User: An isoleucine sits on an exposed strand of this target, with lysines and arginines nearby. What is the protein, and what binder do we start from?

Expert: It is large ribosomal subunit protein uL24 from Prochlorococcus marinus, possibly just one domain of it.

Target: MLDSLKQKKNFQRIKMRIKTGDLVKVINGKEKGKTGEVLKTIPLENKVVVKGINLRTKHVKPTQEGETGRILTEEASLHASNVMFFSKEKNLTSKIEYFIDKEGVKKRRLKKTGEVID

The starting binder is a 74-residue minibinder: EDYFVFNENKDYYESIRAVFVRIANKLKTLRDFDKFAERLIANEPDPEDRELMEEIWEEVKEAKFGAEIKKLQQ

In silico complex, binder last:
Amino acid sequence: MLDSLKQKKNFQRIKMRIKTGDLVKVINGKEKGKTGEVLKTIPLENKVVVKGINLRTKHVKPTQEGETGRILTEEASLHASNVMFFSKEKNLTSKIEYFIDKEGVKKRRLKKTGEVID
Amino acid sequence: EDYFVFNENKDYYESIRAVFVRIANKLKTLRDFDKFAERLIANEPDPEDRELMEEIWEEVKEAKFGAEIKKLQQ
Repeated sequence: MLDSLKQKKNFQRIKMRIKTGDLVKVINGKEKGKTGEVLKTIPLENKVVVKGINLRTKHVKPTQEGETGRILTEEASLHASNVMFFSKEKNLTSKIEYFIDKEGVKKRRLKKTGEVID
Repeated sequence: EDYFVFNENKDYYESIRAVFVRIANKLKTLRDFDKFAERLIANEPDPEDRELMEEIWEEVKEAKFGAEIKKLQQ
């Protein structure tokens, strides 16, 4: 039972600390320094989609006769290792850790400050 | 006062198990351990994490309180 569960869960060895809705700052690459809200996460690939970051354009074909094609701009995913949680109020980035509060609830806090973010 | 921190550098399964072991060691009784574990799991919003925690709970319960459970069943 336990070994079977471990095999099933080994593929998900690291749980993502970043969640949809978090404000993050890009810490590596071309877009270093930019901030944005996480639109979604892709846990299996350890990737995130961040509003306003890694924008790509594509041409969308018309679906009906007589319609013109559209230019669509959307955020492409980026690896979660390239972002960190960003506290706008304190103007700092920090790694996140999970902990259990006094009420027995699993929550997230900033490692750097101890601030609870959930 | 934040007694139970999940180690980010460990396998997620192992980090949960380590937390449950620390809970069992701190609370010392089967009754208190079960009450805390029930509350923790009930408050967990991710169904996959809940399922994992339930299985770890039973494993740790047997490992830490197995002798006590056996006595109660007699």

All structures and binding effects here are computed, not measured. The isoleucine is target I100, and the binder's opening loop pairs with its strand through backbone hydrogen bonds. Each step mutates the best binder so far, called the reference.

User: Does the D2E/Y12E variant hold the target more tightly?

Expert: Seemingly not; its predicted grip loosens sharply. Binder D2 only grazes target R109, but Y12, in helix 1, rests on target K15 and hydrogen-bonds to K106 and the R13 backbone. The variant has no reliable pose. Losing the ring may matter more than adding a charge that suits lysines.

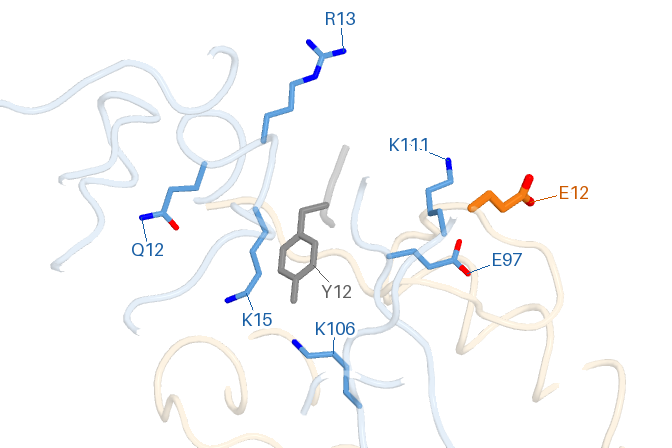
Y12E overlaid on the earlier pose near target R13, K15 and K106, with the old side chain gray, the new orange and target residues blue. Throughout, dashed lines are the polar contacts of just the one model drawn; the discussion ignores those that don't recur across predictions.

User: Quick check on Y3F/E8F: gain, loss or wash?

Expert: A predicted loss, with no dependable placement. In the opening loop, binder Y3 merely brushes target I100, while E8 forms a salt bridge with target K111. Phenylalanine cannot supply that charge, a plausible cause.

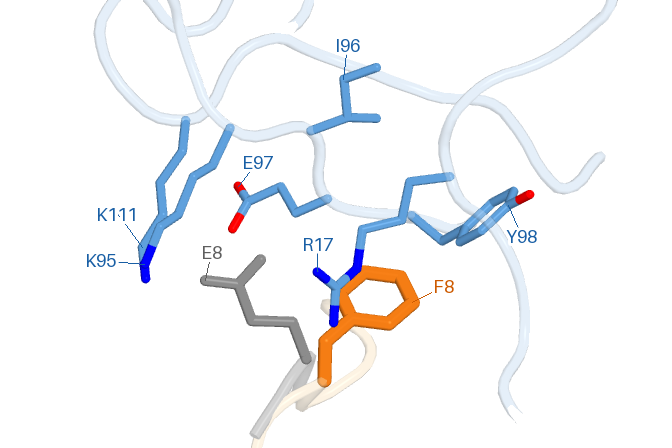
E8F near target R17, E97 and K111.

User: Tell me plainly whether E8W/F36I helps or harms binding.

Expert: It harms predicted binding, and the pose is uncertain. The bridge to target K111 is again impossible, and binder F36, which covers target I100 and G104 from helix 2, gives way to a smaller, branched side chain. Either could be responsible.

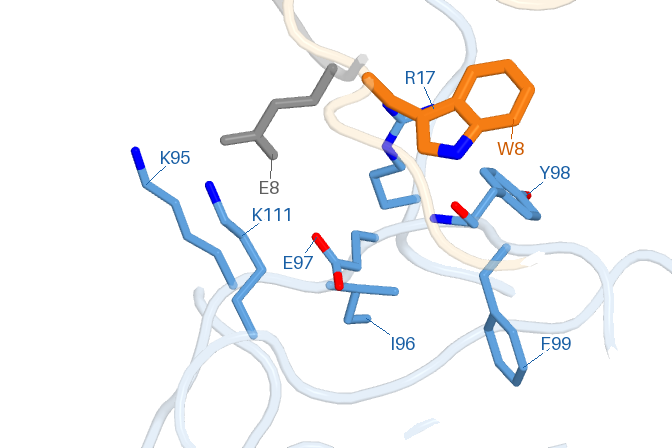
E8W overlaid on the earlier pose near target R17, Y98 and K111.

User: Is E1L/Y12N/R39W an upgrade over the reference?

Expert: No, it's a large predicted downgrade, without a trustworthy pose. Binder E1 has no lasting contact to lose. However, the Y12 ring disappears, as does R39 of helix 2, which lies against target E103 and hydrogen-bonds to its backbone.

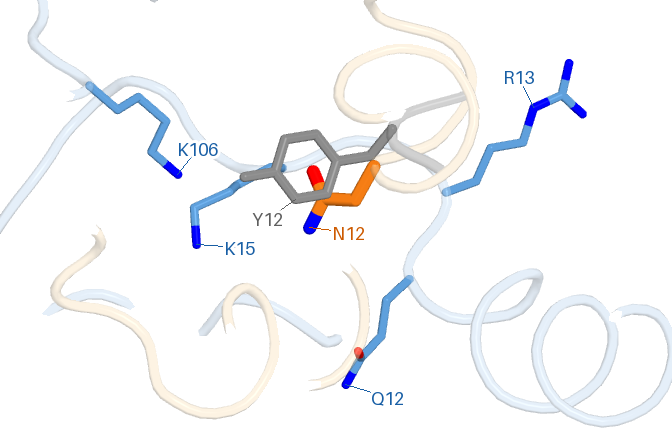
Y12N overlaid on the earlier pose near target R13, K15 and K106.

User: Rate E1Q/E55F as positive, negative or null for affinity.

Expert: Positive, the prediction says, and this becomes the reference. Binder Q1 now touches target K102. In helix 3, E55 meets only target L5, whereas F55 reaches both L2 and L5, and a ring plausibly suits leucines better than a carboxylate does. Binder D11 and Y12 also pick up target Q12 and F11, respectively. Neither mutation can claim the gain alone.

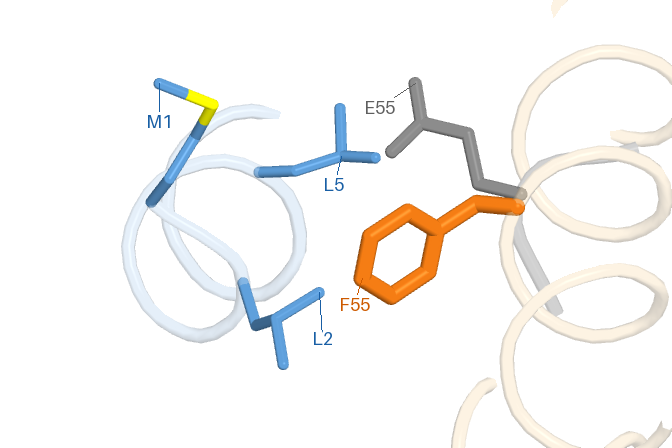
E55F beside target M1, L2 and L5.

User: Does Y3G/F6L tighten the grip?

Expert: Seemingly yes; predicted binding improves, and both mutations carry forward. Binder Y3 has no steady partner here, and G3 just skims target I100 and D101. L6 keeps the backbone bond to target Y98 and the packing on Y98 and I100, but gives up F6's contacts with F99 and K106. Binder V19 gains target I100 while F4 slips off its side chain, and D2 trades target R109 for K102. Perhaps a slimmer loop settles better.

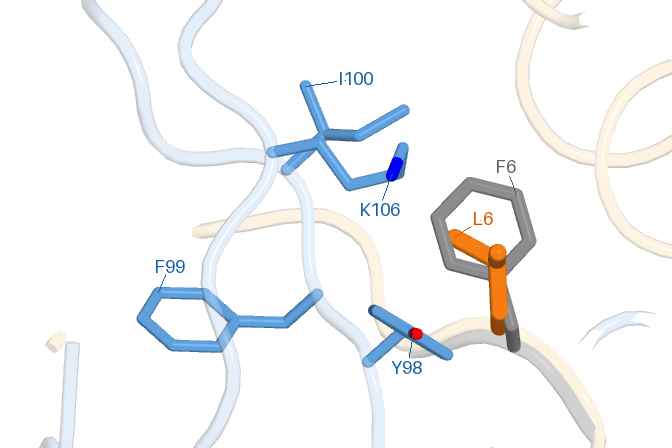
F6L among target Y98, F99, I100 and K106.

User: Y13M/R39Y: gain, loss or wash?

Expert: A heavy predicted loss, with no convincing pose. Binder Y13, in helix 1, has no stable target contact, while R39 holds target E103. Tyrosine, like tryptophan earlier, lacks the flexible, positive side chain that may suit this acidic spot.

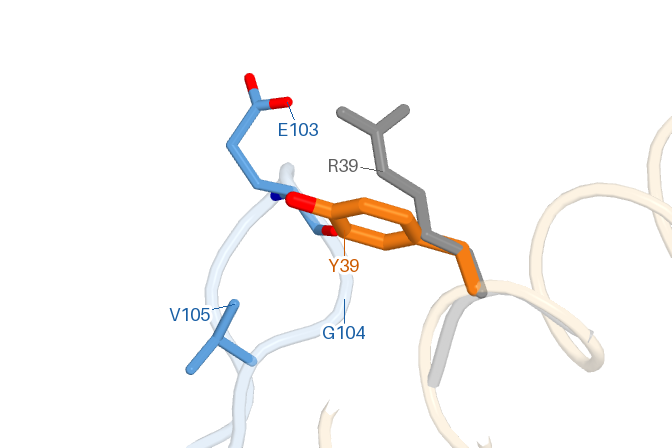
R39Y overlaid on the earlier pose near target E103, G104 and V105.

User: Does R31E/L52D/K71A help or harm?

Expert: It harms predicted binding badly, leaving the placement unresolved. Binder R31 in helix 2 and L52 and K71 in helix 3 make no steady target contact in the reference, so contacts don't explain it. Aspartate is a poor helix former and might unsettle the fold.

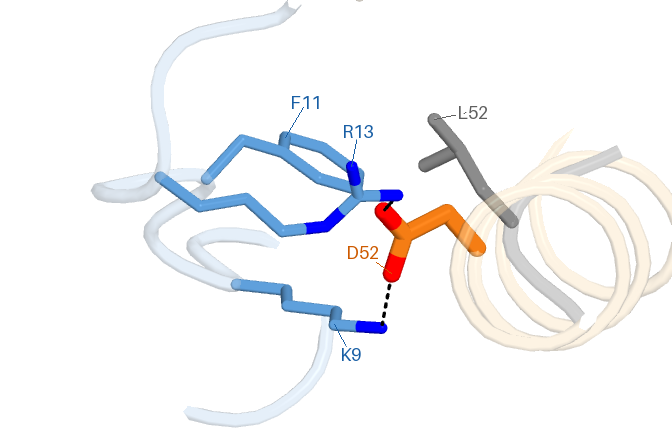
L52D near target K9, F11 and R13.

User: Is V5A/D11Q/M53D an upgrade?

Expert: No, a steep computed downgrade, with no reliable pose. Binder V5 only skims the target strand around E97, but D11 forms a salt bridge with target K6, and M53 in helix 3 leans on target K106. Replacing that greasy methionine with a charge may disturb both packing and fold.

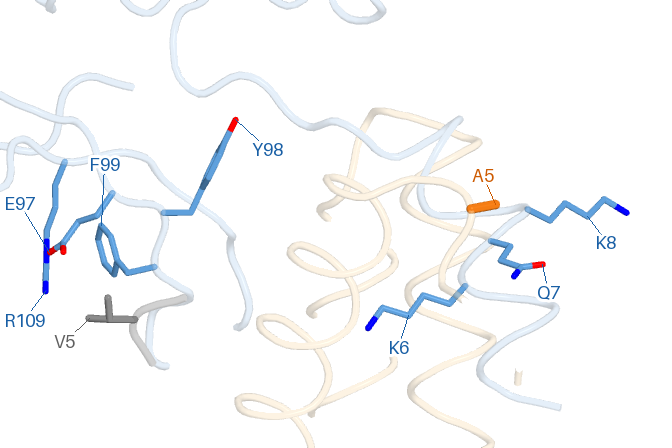
V5A overlaid on the earlier pose near target E97, Y98 and F99.

User: How does L40Y/D46E/E51V rate for affinity?

Expert: Strongly negative, most likely; the model cannot place it with confidence. Binder L40 fits against target I100 and G104, where tyrosine may be too bulky. D46E lengthens the loop acid paired with target K15, and E51V removes a helix 3 salt bridge to target K9.

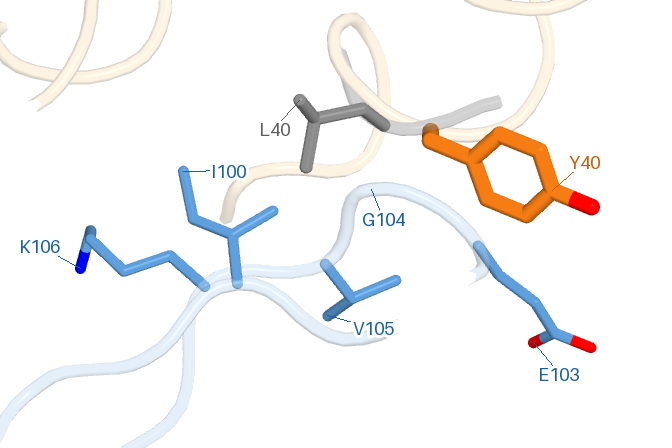
L40Y near target I100, G104 and K106.

User: Does Y12K/L52Q hold on more tightly?

Expert: Seemingly not; the modelled grip is far looser and the pose unclear. Binder L52 has no steady contact in the reference, so suspicion falls on Y12. Lysine would replace its ring with a positive charge beside target K15 and K106.

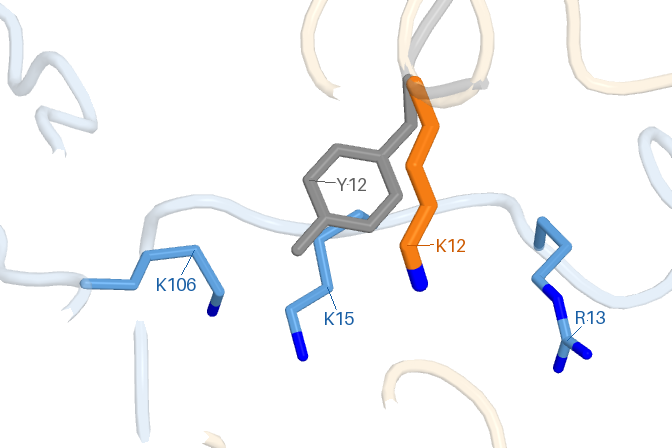
Y12K overlaid on the earlier pose near target R13, K15 and K106.

User: Quick check on F4M/E8D/E44M: gain, loss or wash?

Expert: A large predicted loss, lacking a credible pose. Binder F4 bonds to target I100 through its backbone, which methionine could also do. But aspartate may fall short of target K111, and methionine cannot replace the salt bridge from binder E44, in the loop after helix 2, to target K106.

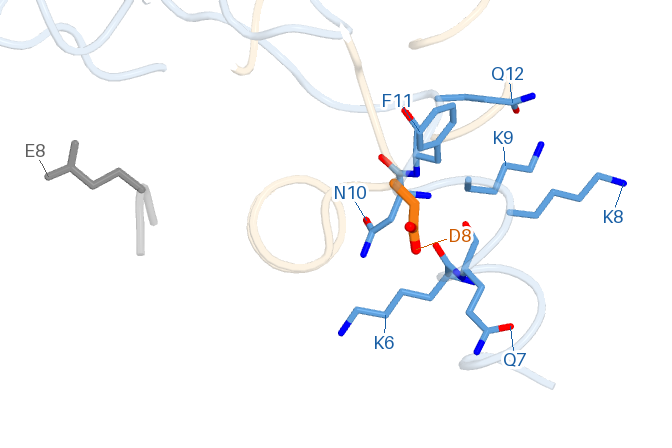
E8D overlaid on the earlier pose, with target K6, K8 and K9 among the residues drawn.

User: Plainly, does F36M/E44Q help or harm?

Expert: It harms predicted binding greatly, though it still docks. Binder F36 covers target I100, K102 and G104, whereas M36 makes no lasting contact. Q44 swaps the K106 salt bridge for hydrogen bonds to the target backbone at G104 and K106. Nearby, binder R39 loses its bond to target E103, and N43 shifts from target G104 and V105 to E103. The new bonds apparently cannot make up for the ring and the charge.

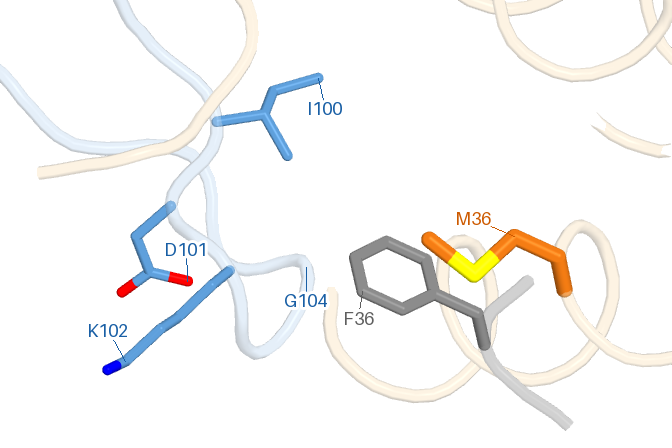
F36M near target I100, K102 and G104.

User: Is D2E/F4N/R39E an upgrade over the reference?

Expert: No, it's a major predicted downgrade, and no pose is dependable. Binder D2's salt bridge to target K102 could survive as glutamate. However, F4N puts a small polar group beside target I100, and R39E sets an acid against target E103, which probably repels it.

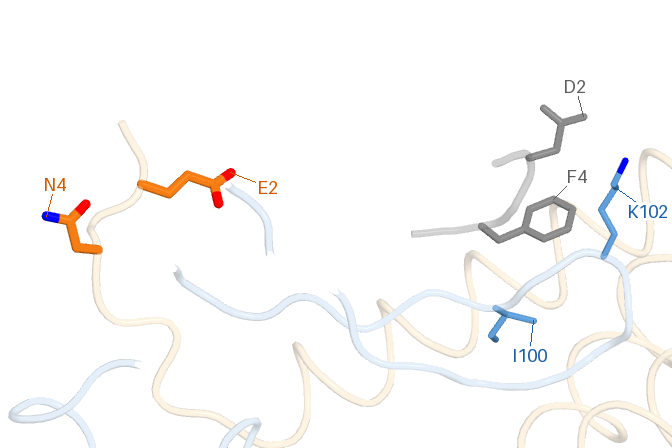
D2E and F4N overlaid on the earlier pose near target I100 and K102.

User: Rate Q1Y/F4Y/D11H: positive, negative or null?

Expert: Very negative for predicted affinity, with the placement in doubt. Binder Q1 hardly meets target R109, tyrosine could keep F4's backbone bond to target I100, and histidine gives up D11's salt bridge to target K6. The contacts don't single out a cause.

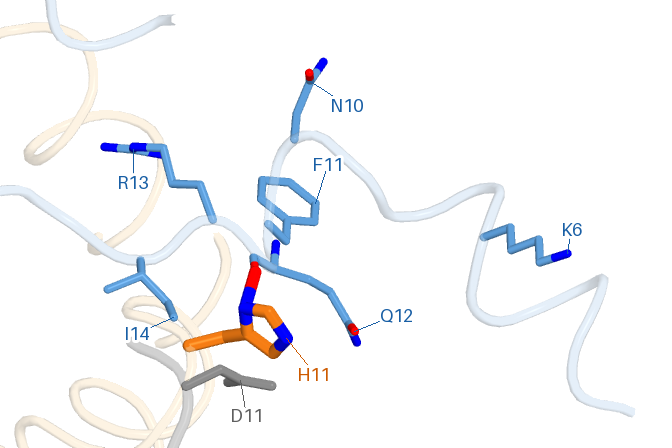
D11H near target K6, F11 and R13.

User: Does D2S/F4Y/D11T grip more tightly?

Expert: Seemingly yes; predicted binding improves, making this the reference. Binder S2 exchanges the salt bridge with target K102 for a backbone hydrogen bond to R109. Y4 keeps the backbone pairing with target I100 and adds packing against it. T11 drops target K6 and just brushes F11, while binder D49 gains a salt bridge to target R13. So neither F4Y nor losing the K6 bridge is enough to explain the previous step's loss.

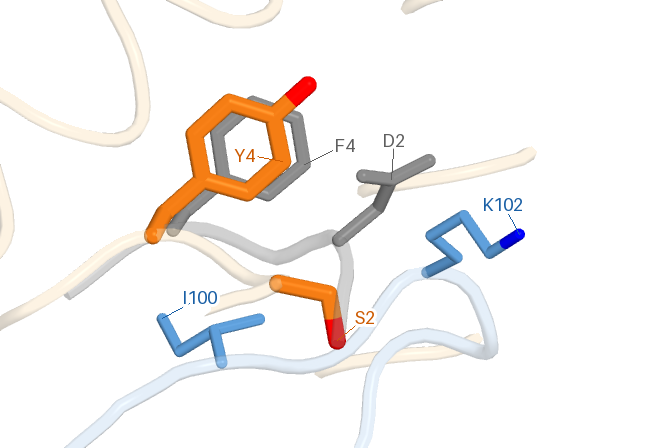
F4Y and D2S near target I100 and K102.

User: D34L/L52E: gain, loss or wash?

Expert: A predicted loss. Binder position 34, in helix 2, stays clear of the target either way. L52 now rests on target N10 and F11; E52 keeps F11, loses N10 and forms a salt bridge with R13. Binder L6, T11 and Y12 gain contacts too, so the interface doesn't readily explain the drop. Leucine may suit this spot better, or D34L may carry the cost.

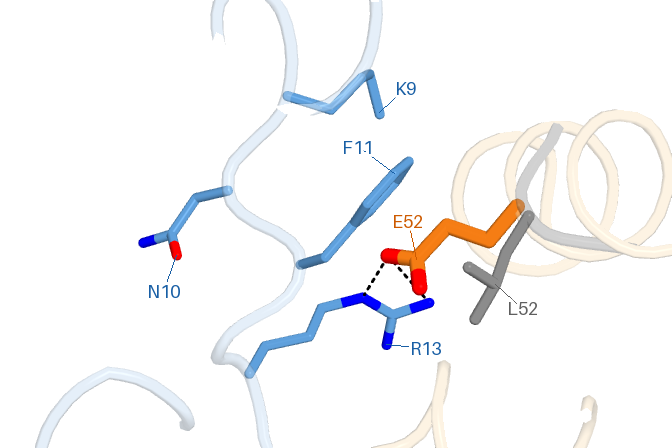
L52E near target N10, F11 and R13.

User: Does E8K/Y12I/L40F help or harm?

Expert: It harms predicted binding severely, and no firm pose emerges. Binder K8 would face target K111 with a like charge, I12 cannot make tyrosine's hydrogen bond to target K106, and F40 may crowd target I100 and G104.

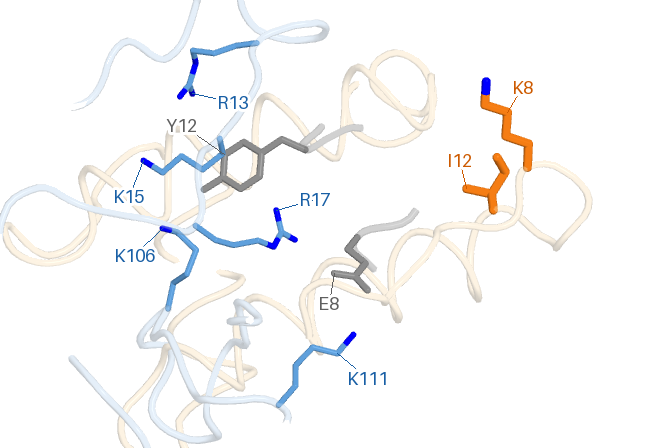
Y12I and E8K overlaid on the earlier pose near target K15, K106 and K111.

User: Which design comes out best overall?

Expert: The one carrying E1Q/D2S/Y3G/F4Y/F6L/D11T/E55F. It is predicted to bind far better than the start, with a confidently modelled interface.

Final sequence: QSGYVLNENKTYYESIRAVFVRIANKLKTLRDFDKFAERLIANEPDPEDRELMEFIWEEVKEAKFGAEIKKLQQ

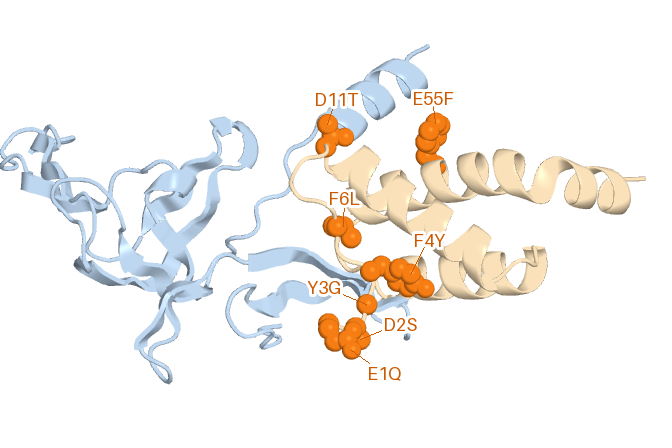
The final complex, with the target pale blue, the binder pale orange and side chains that differ from the start as orange spheres.

User: What does this target want from a binder?

Expert: The predictions favor backbone pairing from binder positions 4 and 6 to target I100 and Y98, with hydrophobic cover around I100 from binder Y4, L6, V19, F36 and L40. They favor acids facing the target's positive residues: binder E8 at K111, E44 at K106, D46 at K15, E48 at R13, and D49 at R13, K15 and K106. Binder Y12 offers a ring and a hydrogen bond to target K15 and K106, respectively, and R39 meets target E103. Hydrophobic binder L52 and F55 cover target F11, although F55's partners shift between models.

They disfavor replacing binder Y12, E8, R39 or E44, shrinking F36, enlarging L40, and putting polar groups at 52 or 53. Every step changes several residues together, so these preferences for individual positions remain inferences.